Client: The target is ATPase P from the Terrabacteria group, possibly a single domain of it: MIIEIPGYKTLDLDYLVLDYNGTIAVDGLIPPAIKERLLLLGDSFKIYVLTADTHGTAAAMCDGLPLEIMTFPSGSAMDEKLRILSSLGAKHCIAIGNGRNDVPMCQAAALSIAVMGTEGAYGKLLSECDVCTTSIADALDLLMLPKRLVATLRG

The starting minibinder is: SSFSEEDRRIIRELIREFLKELAKSGSHSSADREEALARFLKRKDPKQARLLYNFLFGHDGSAARSQ

In silico complex, binder last:
């Protein structure tokens, strides 16, 4: 998906990279309204969900969704999130997160969105991202309705 | 995955239809959305209704039963 943002960037986006806990999941559960959006966004992006969860809880929650779950050791989340995003080609990635360990991948991504949702957000992440929203639904809707994104970021 | 490619195709079309109907009704609270979904599912073929319900909510049932 190519998005031209006057005075800001021209984006050439292929990959949607999502933090799990605190971003798409609240208390470990993905709301139905978020599952609906992710299913539809799979038509436009290759979607990756990043989690330290190796017990299959995230996999069960994501059953039927057009996405790939990428796991990593819990003690190395910050470095692993950046490594995974960089392996896809950071300049073609959207990164969405809420936590301190999301900062490096959000700094590297072509487009970054901080979600100040129910589980909160690391305050300094907001200054590292292109956009912040108060819900994950609003963040995903920037991608489903890209005129909102352009209006927010244009000069 | 518990869902085939055909299942995902059906679910996608049902979701598009539901969201289109929901948009015509304007903004809704969480409770209004649940009621709208229930009415939508009642109008659908029982197999399609179960398929969509299991996609949106099935993890809750599976988690509860395995505990």

Consultant: Every structure and binding outcome here is computed, not measured.

Client: Is the R33V+F57M design predicted to bind more strongly than the starting one?

Consultant: No, far more weakly. In the parent, binder R33 on helix 2 rests against target A33 and forms a salt bridge with target E36, while binder F57 on helix 3 meets target P32. The variant has no reliable placement, so its contacts can't be read.

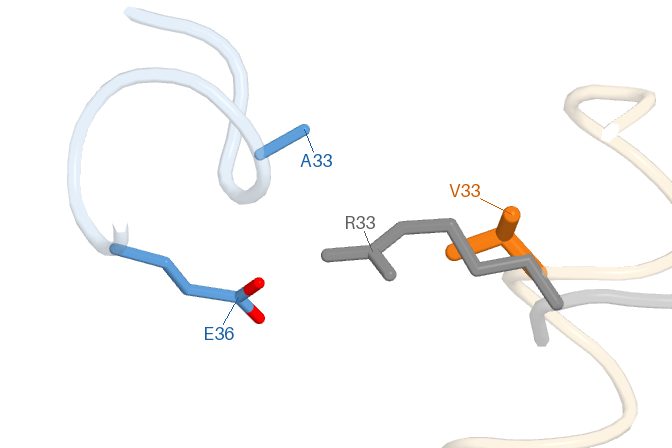
R33V near target A33 and E36, with the old side chain gray, the new orange and target residues blue. Dashes in these pictures mark polar contacts in a single prediction; some don't hold up in repeat predictions, and the text doesn't count them.

Client: How would you describe the impact of R33M alone?

Consultant: Strongly negative, by prediction. Methionine only grazes target A33 and loses the salt bridge to E36. Binder H59 gains a hydrogen bond to the target's A60 backbone, but that apparently can't replace the charge pair.

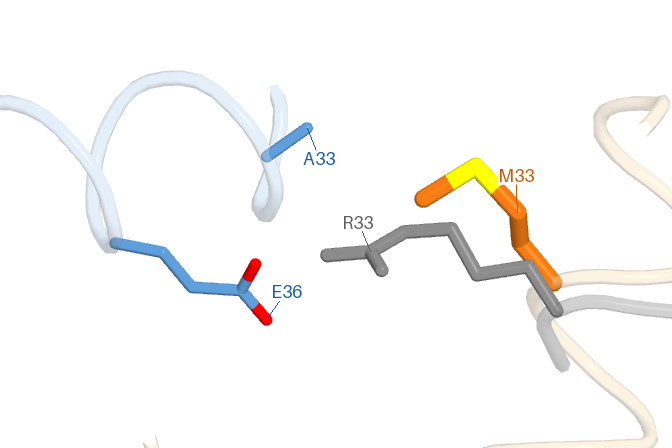
R33M with target A33 and E36.

Client: Any binding benefit from L19M+F57Y?

Consultant: Yes, a predicted benefit, and this becomes the parent. On helix 1, L19 only brushed target E36 and L40, whereas the longer, flexible methionine settles against both and reaches R37. Y57 keeps the contact with target P32, and binder R12 and I15 now meet target L39. Fuller packing may explain the gain, though neither substitution is isolated.

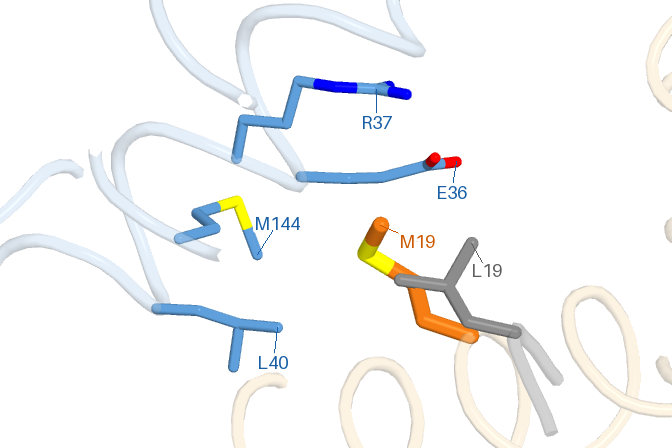
L19M with target E36, R37, L40 and M144.

Client: Where does R16Y+R33P land relative to the parent?

Consultant: Below it in predicted binding. Binder R16 on helix 1 trades its salt bridge with target D43 for a faint tyrosine contact with L40. Proline at 33 gives up target P32, A33 and E36, and may strain its helix. Either substitution could be responsible.

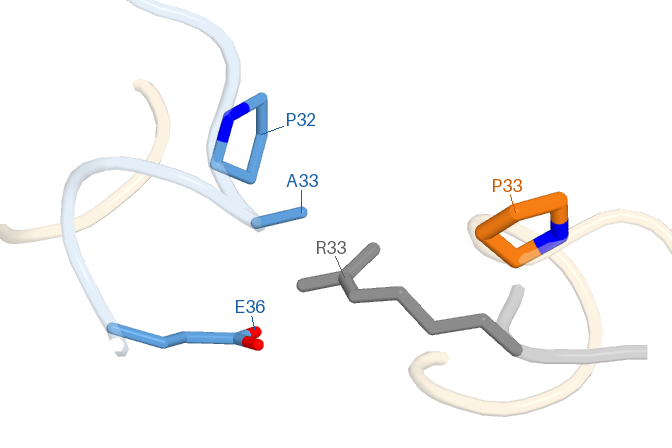
R33P with target P32, A33 and E36.

Client: Does R12Y+F55Y make the association less stable?

Consultant: Yes, in the model. On helix 1, Y12 keeps target L39 and adds L40, but replaces arginine's salt bridge to D43 with a hydrogen bond. Binder R16 loses its bridge to D43 too. On helix 3, Y55 retains target L39, G64 and L65 but loses K35, including a backbone hydrogen bond. The added packing seems not to cover these losses.

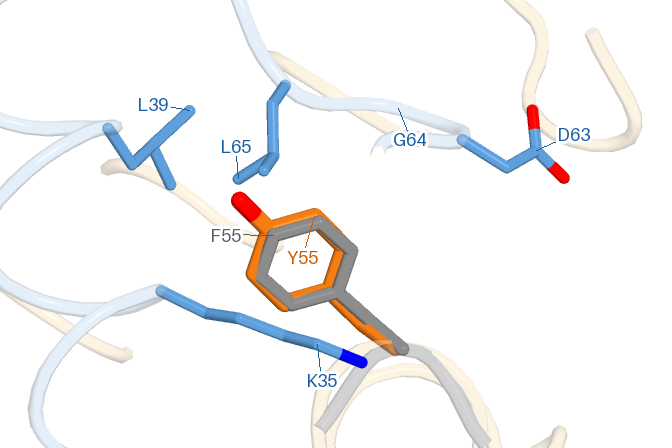
F55Y with target K35, L39, D63, G64 and L65.

Client: With I10R+H59P, would you expect a stronger or weaker binder?

Consultant: Neither; it is predicted to be comparable, so the parent stays. Position 10 on helix 1 makes no lasting target contact with either side chain. In the binder's loop, proline still touches target A60 but loses histidine's hydrogen bond to that backbone and its contact with M61. Those interactions look dispensable.

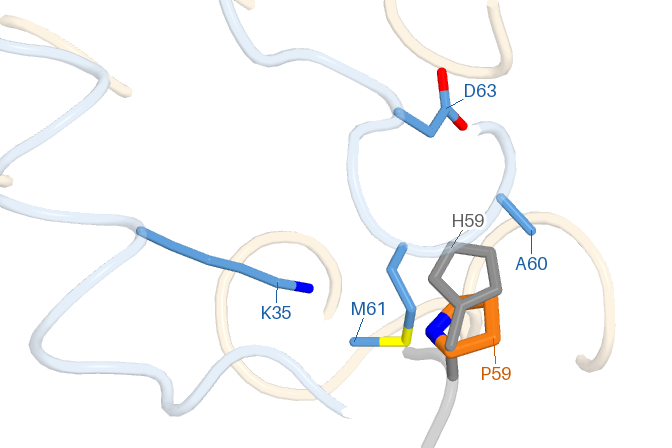
H59P with target K35, A60, M61 and D63.

Client: Is the L56A design a stronger binder than the parent?

Consultant: No, it is predicted to be much weaker. Leucine on helix 3 spans target P32 and E36, while alanine reaches only P32. Binder F18 and M19 also lose target E36, and I15 loses L39, although R12 picks up L40. The leucine's bulk probably helps seat helix 1 as well.

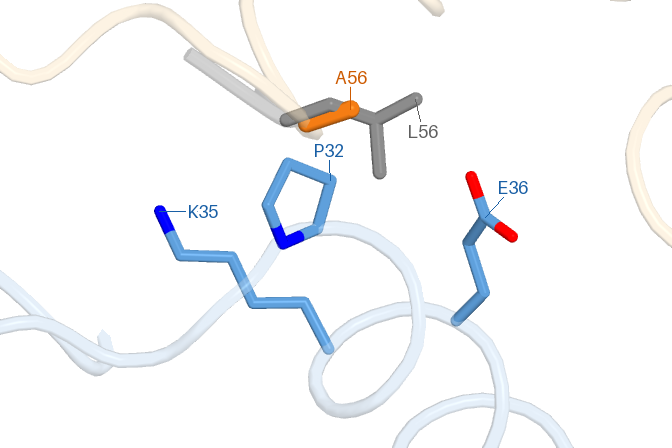
L56A with target P32, K35 and E36.

Client: What impact does F3G have?

Consultant: Most likely a large negative one, going by the prediction. F3, in the binder's N-terminal loop, lies against target D63. Glycine loses that contact, and the hydrogen bonds from binder S1 and S2 to D63 also vanish. The ring plausibly anchors a tail that glycine leaves too flexible.

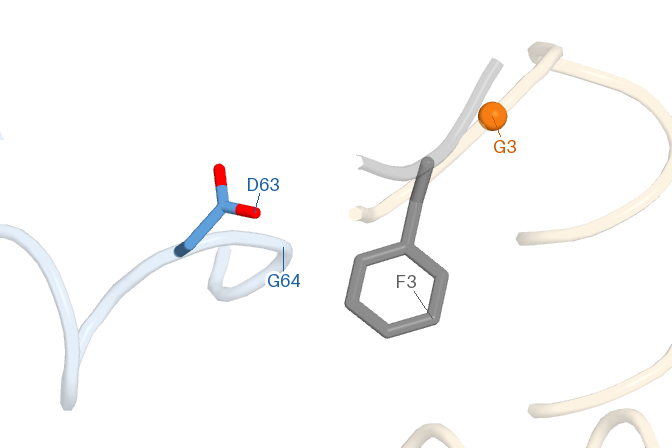
F3G with target D63 and G64.

Client: Does I15V bring any benefit?

Consultant: Yes, a predicted benefit, and it joins L19M+F57Y in the parent. Valine on helix 1 touches the same target residues as isoleucine: E36, L39 and L40. A smaller nonpolar side chain may fit more comfortably, but the contacts don't explain the gain.

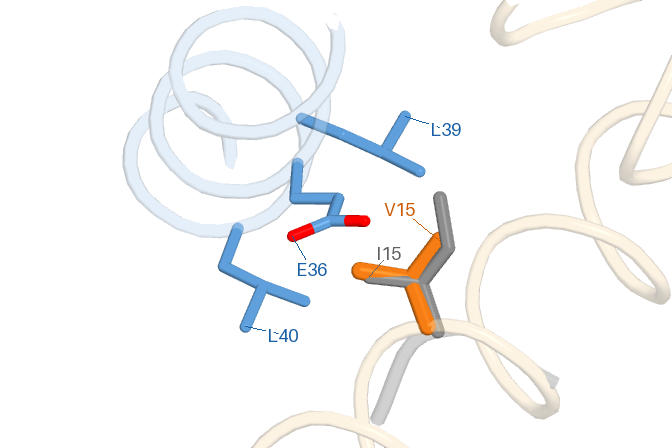
I15V with target E36, L39 and L40.

Client: Where does R8K land against that parent?

Consultant: On par in the predictions, so R8 stays. Arginine on helix 1 leans on target G64, while lysine keeps the charge but hardly reaches it. Close contact there seems unnecessary.

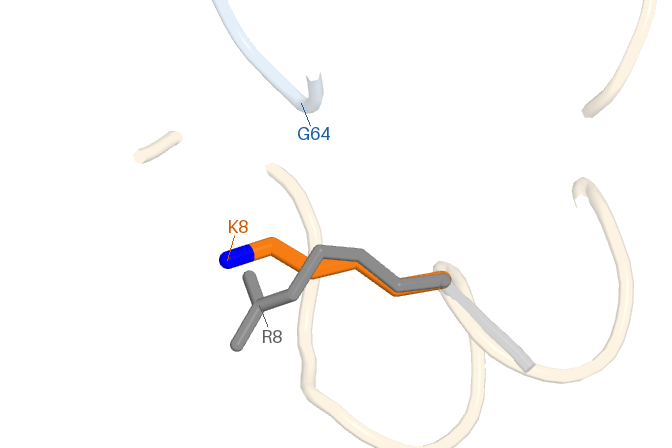
R8K with target G64.

Client: Does F18H+F55Y destabilize the association?

Consultant: Yes, the modelled association becomes far less stable. On helix 1, the smaller, more polar histidine almost loses phenylalanine's contact with target E36. Y55 stays against target K35, L39, G64 and L65, but without the backbone hydrogen bond to K35. Binder R33 also leaves target P32 and sits near the like-charged R37. The substitutions' effects can't be separated.

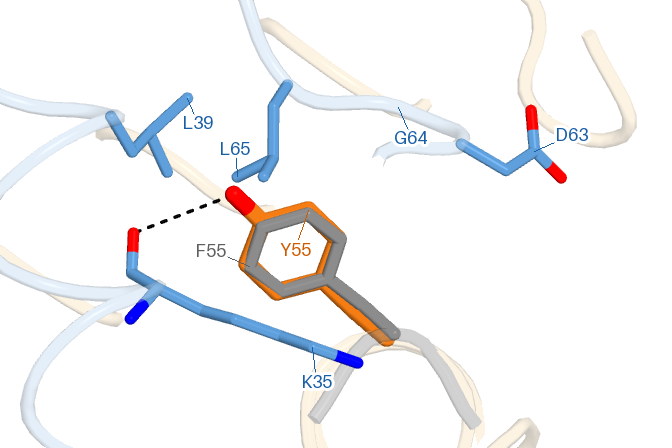
F55Y with target K35, L39, D63, G64 and L65.

Client: Would F18M+A63G give a stronger or weaker binder?

Consultant: Weaker, as computed. Methionine still meets target E36, and binder position 63 on helix 4 has no persistent target contact before or after. The contacts offer no explanation, though losing the ring or putting glycine in a helix could loosen the binder's fold.

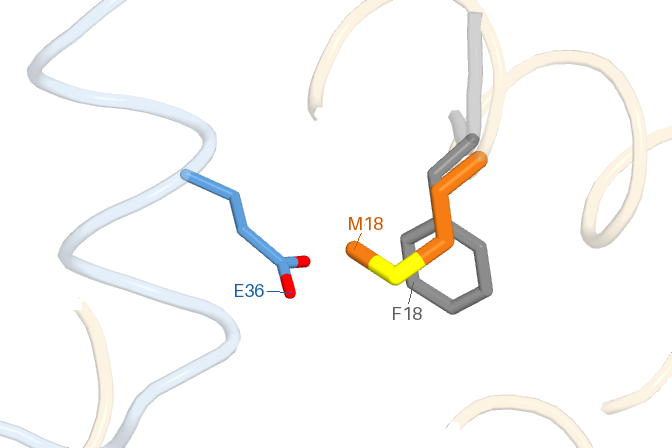
F18M with target E36.

Client: Does L56F bind more strongly than the parent?

Consultant: No, the prediction is weaker binding. Phenylalanine keeps target P32, E36 and the backbone hydrogen bond to K35, and adds packing against K35. However, binder F18 loses target E36, possibly through crowding. Since alanine also fares poorly, this site seems to suit leucine's size.

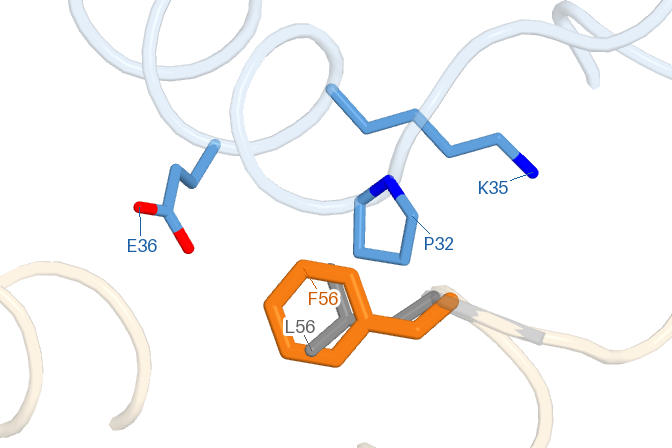
L56F with target P32, K35 and E36.

Client: How would you describe the impact of R12E+R16E?

Consultant: Severely negative, the predictions suggest. In the parent, R12 lies against target L39 and R16 pairs with target D43. The variant can't be placed with any certainty. Repulsion between the glutamates and D43 is a reasonable inference.

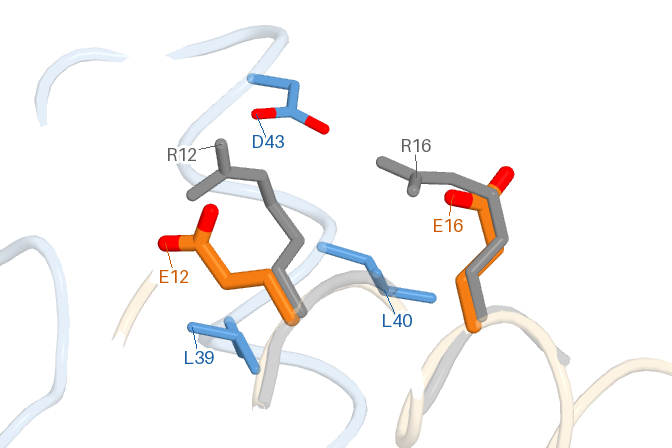
R12E+R16E laid onto the parent's pose, with target L39, L40 and D43.

Client: Is there any benefit from R8M+I11E?

Consultant: None; it's a major predicted liability. Methionine loses arginine's contact with target G64, and position 11 on helix 1 only skims target L39 either way. The binder shifts, and its S1 and S2 lose their hydrogen bonds to target D63. Removing positive charge and adding negative charge may suit this acidic region poorly, but neither substitution is tested alone.

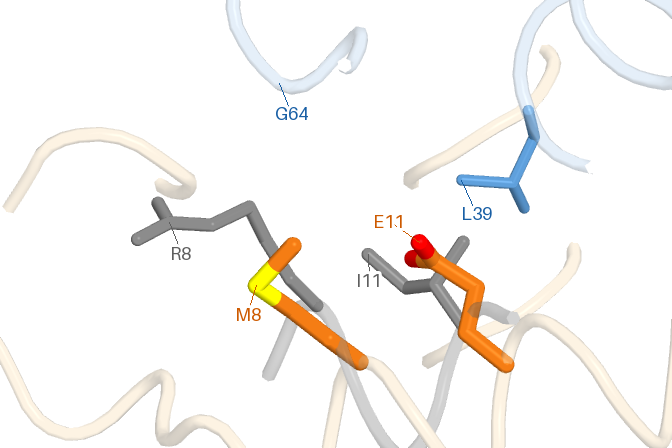
R8M+I11E with target L39 and G64.

Client: Where does S2R land relative to the parent?

Consultant: About level in predicted binding, so it isn't kept. In the N-terminal loop, arginine preserves the backbone hydrogen bond to target D63 and swaps serine's other hydrogen bond for a salt bridge. At a probably exposed edge, that may be an even trade.

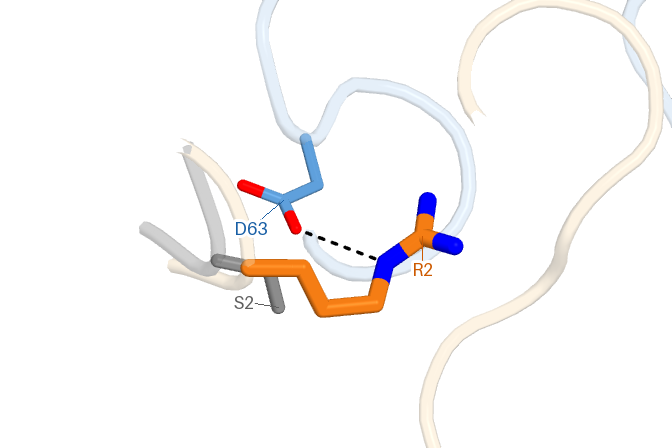
S2R with target D63.

Client: Which design is best overall?

Consultant: The one carrying I15V+L19M+F57Y, predicted to bind far better than the start, with a confidently modelled interface.

Its sequence is: SSFSEEDRRIIRELVREFMKELAKSGSHSSADREEALARFLKRKDPKQARLLYNFLYGHDGSAARSQ

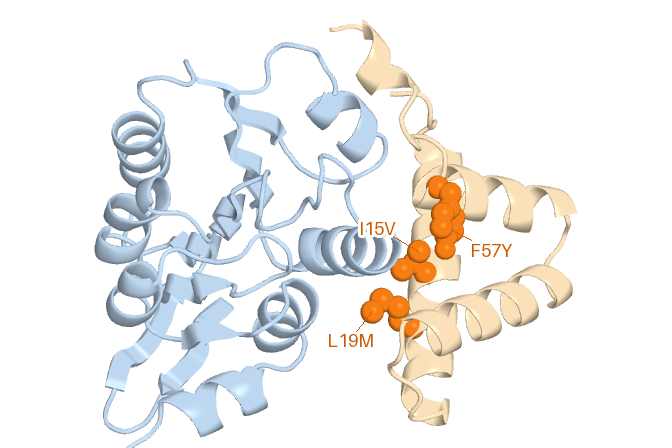
The final complex, with the target pale blue, the binder pale orange and side chains that differ from the start as orange spheres.

Client: What does this target want from a binder?

Consultant: The predictions favor well-fitted nonpolar side chains along the target helix bearing P32, E36, L39 and L40. That means a small valine at binder position 15 and leucine at 56, where both alanine and phenylalanine do worse. M19 and Y57 are favored as a pair. F18 and F55 are worth retaining, though the evidence comes only from combined substitutions.

Around that packing, they favor positive charge facing the target's acids: binder R33 at E36 and, less directly shown, R16 with neighboring R12 near D43. At target D63, binder F3 appears to hold the hydrogen-bonding tail in place. Binder positions 2, 10 and 59 tolerate the changes tried, and 8 accepts lysine.

Avoid neutralizing binder R33, stripping the ring from F3, or putting acidic side chains on the target-facing side of helix 1.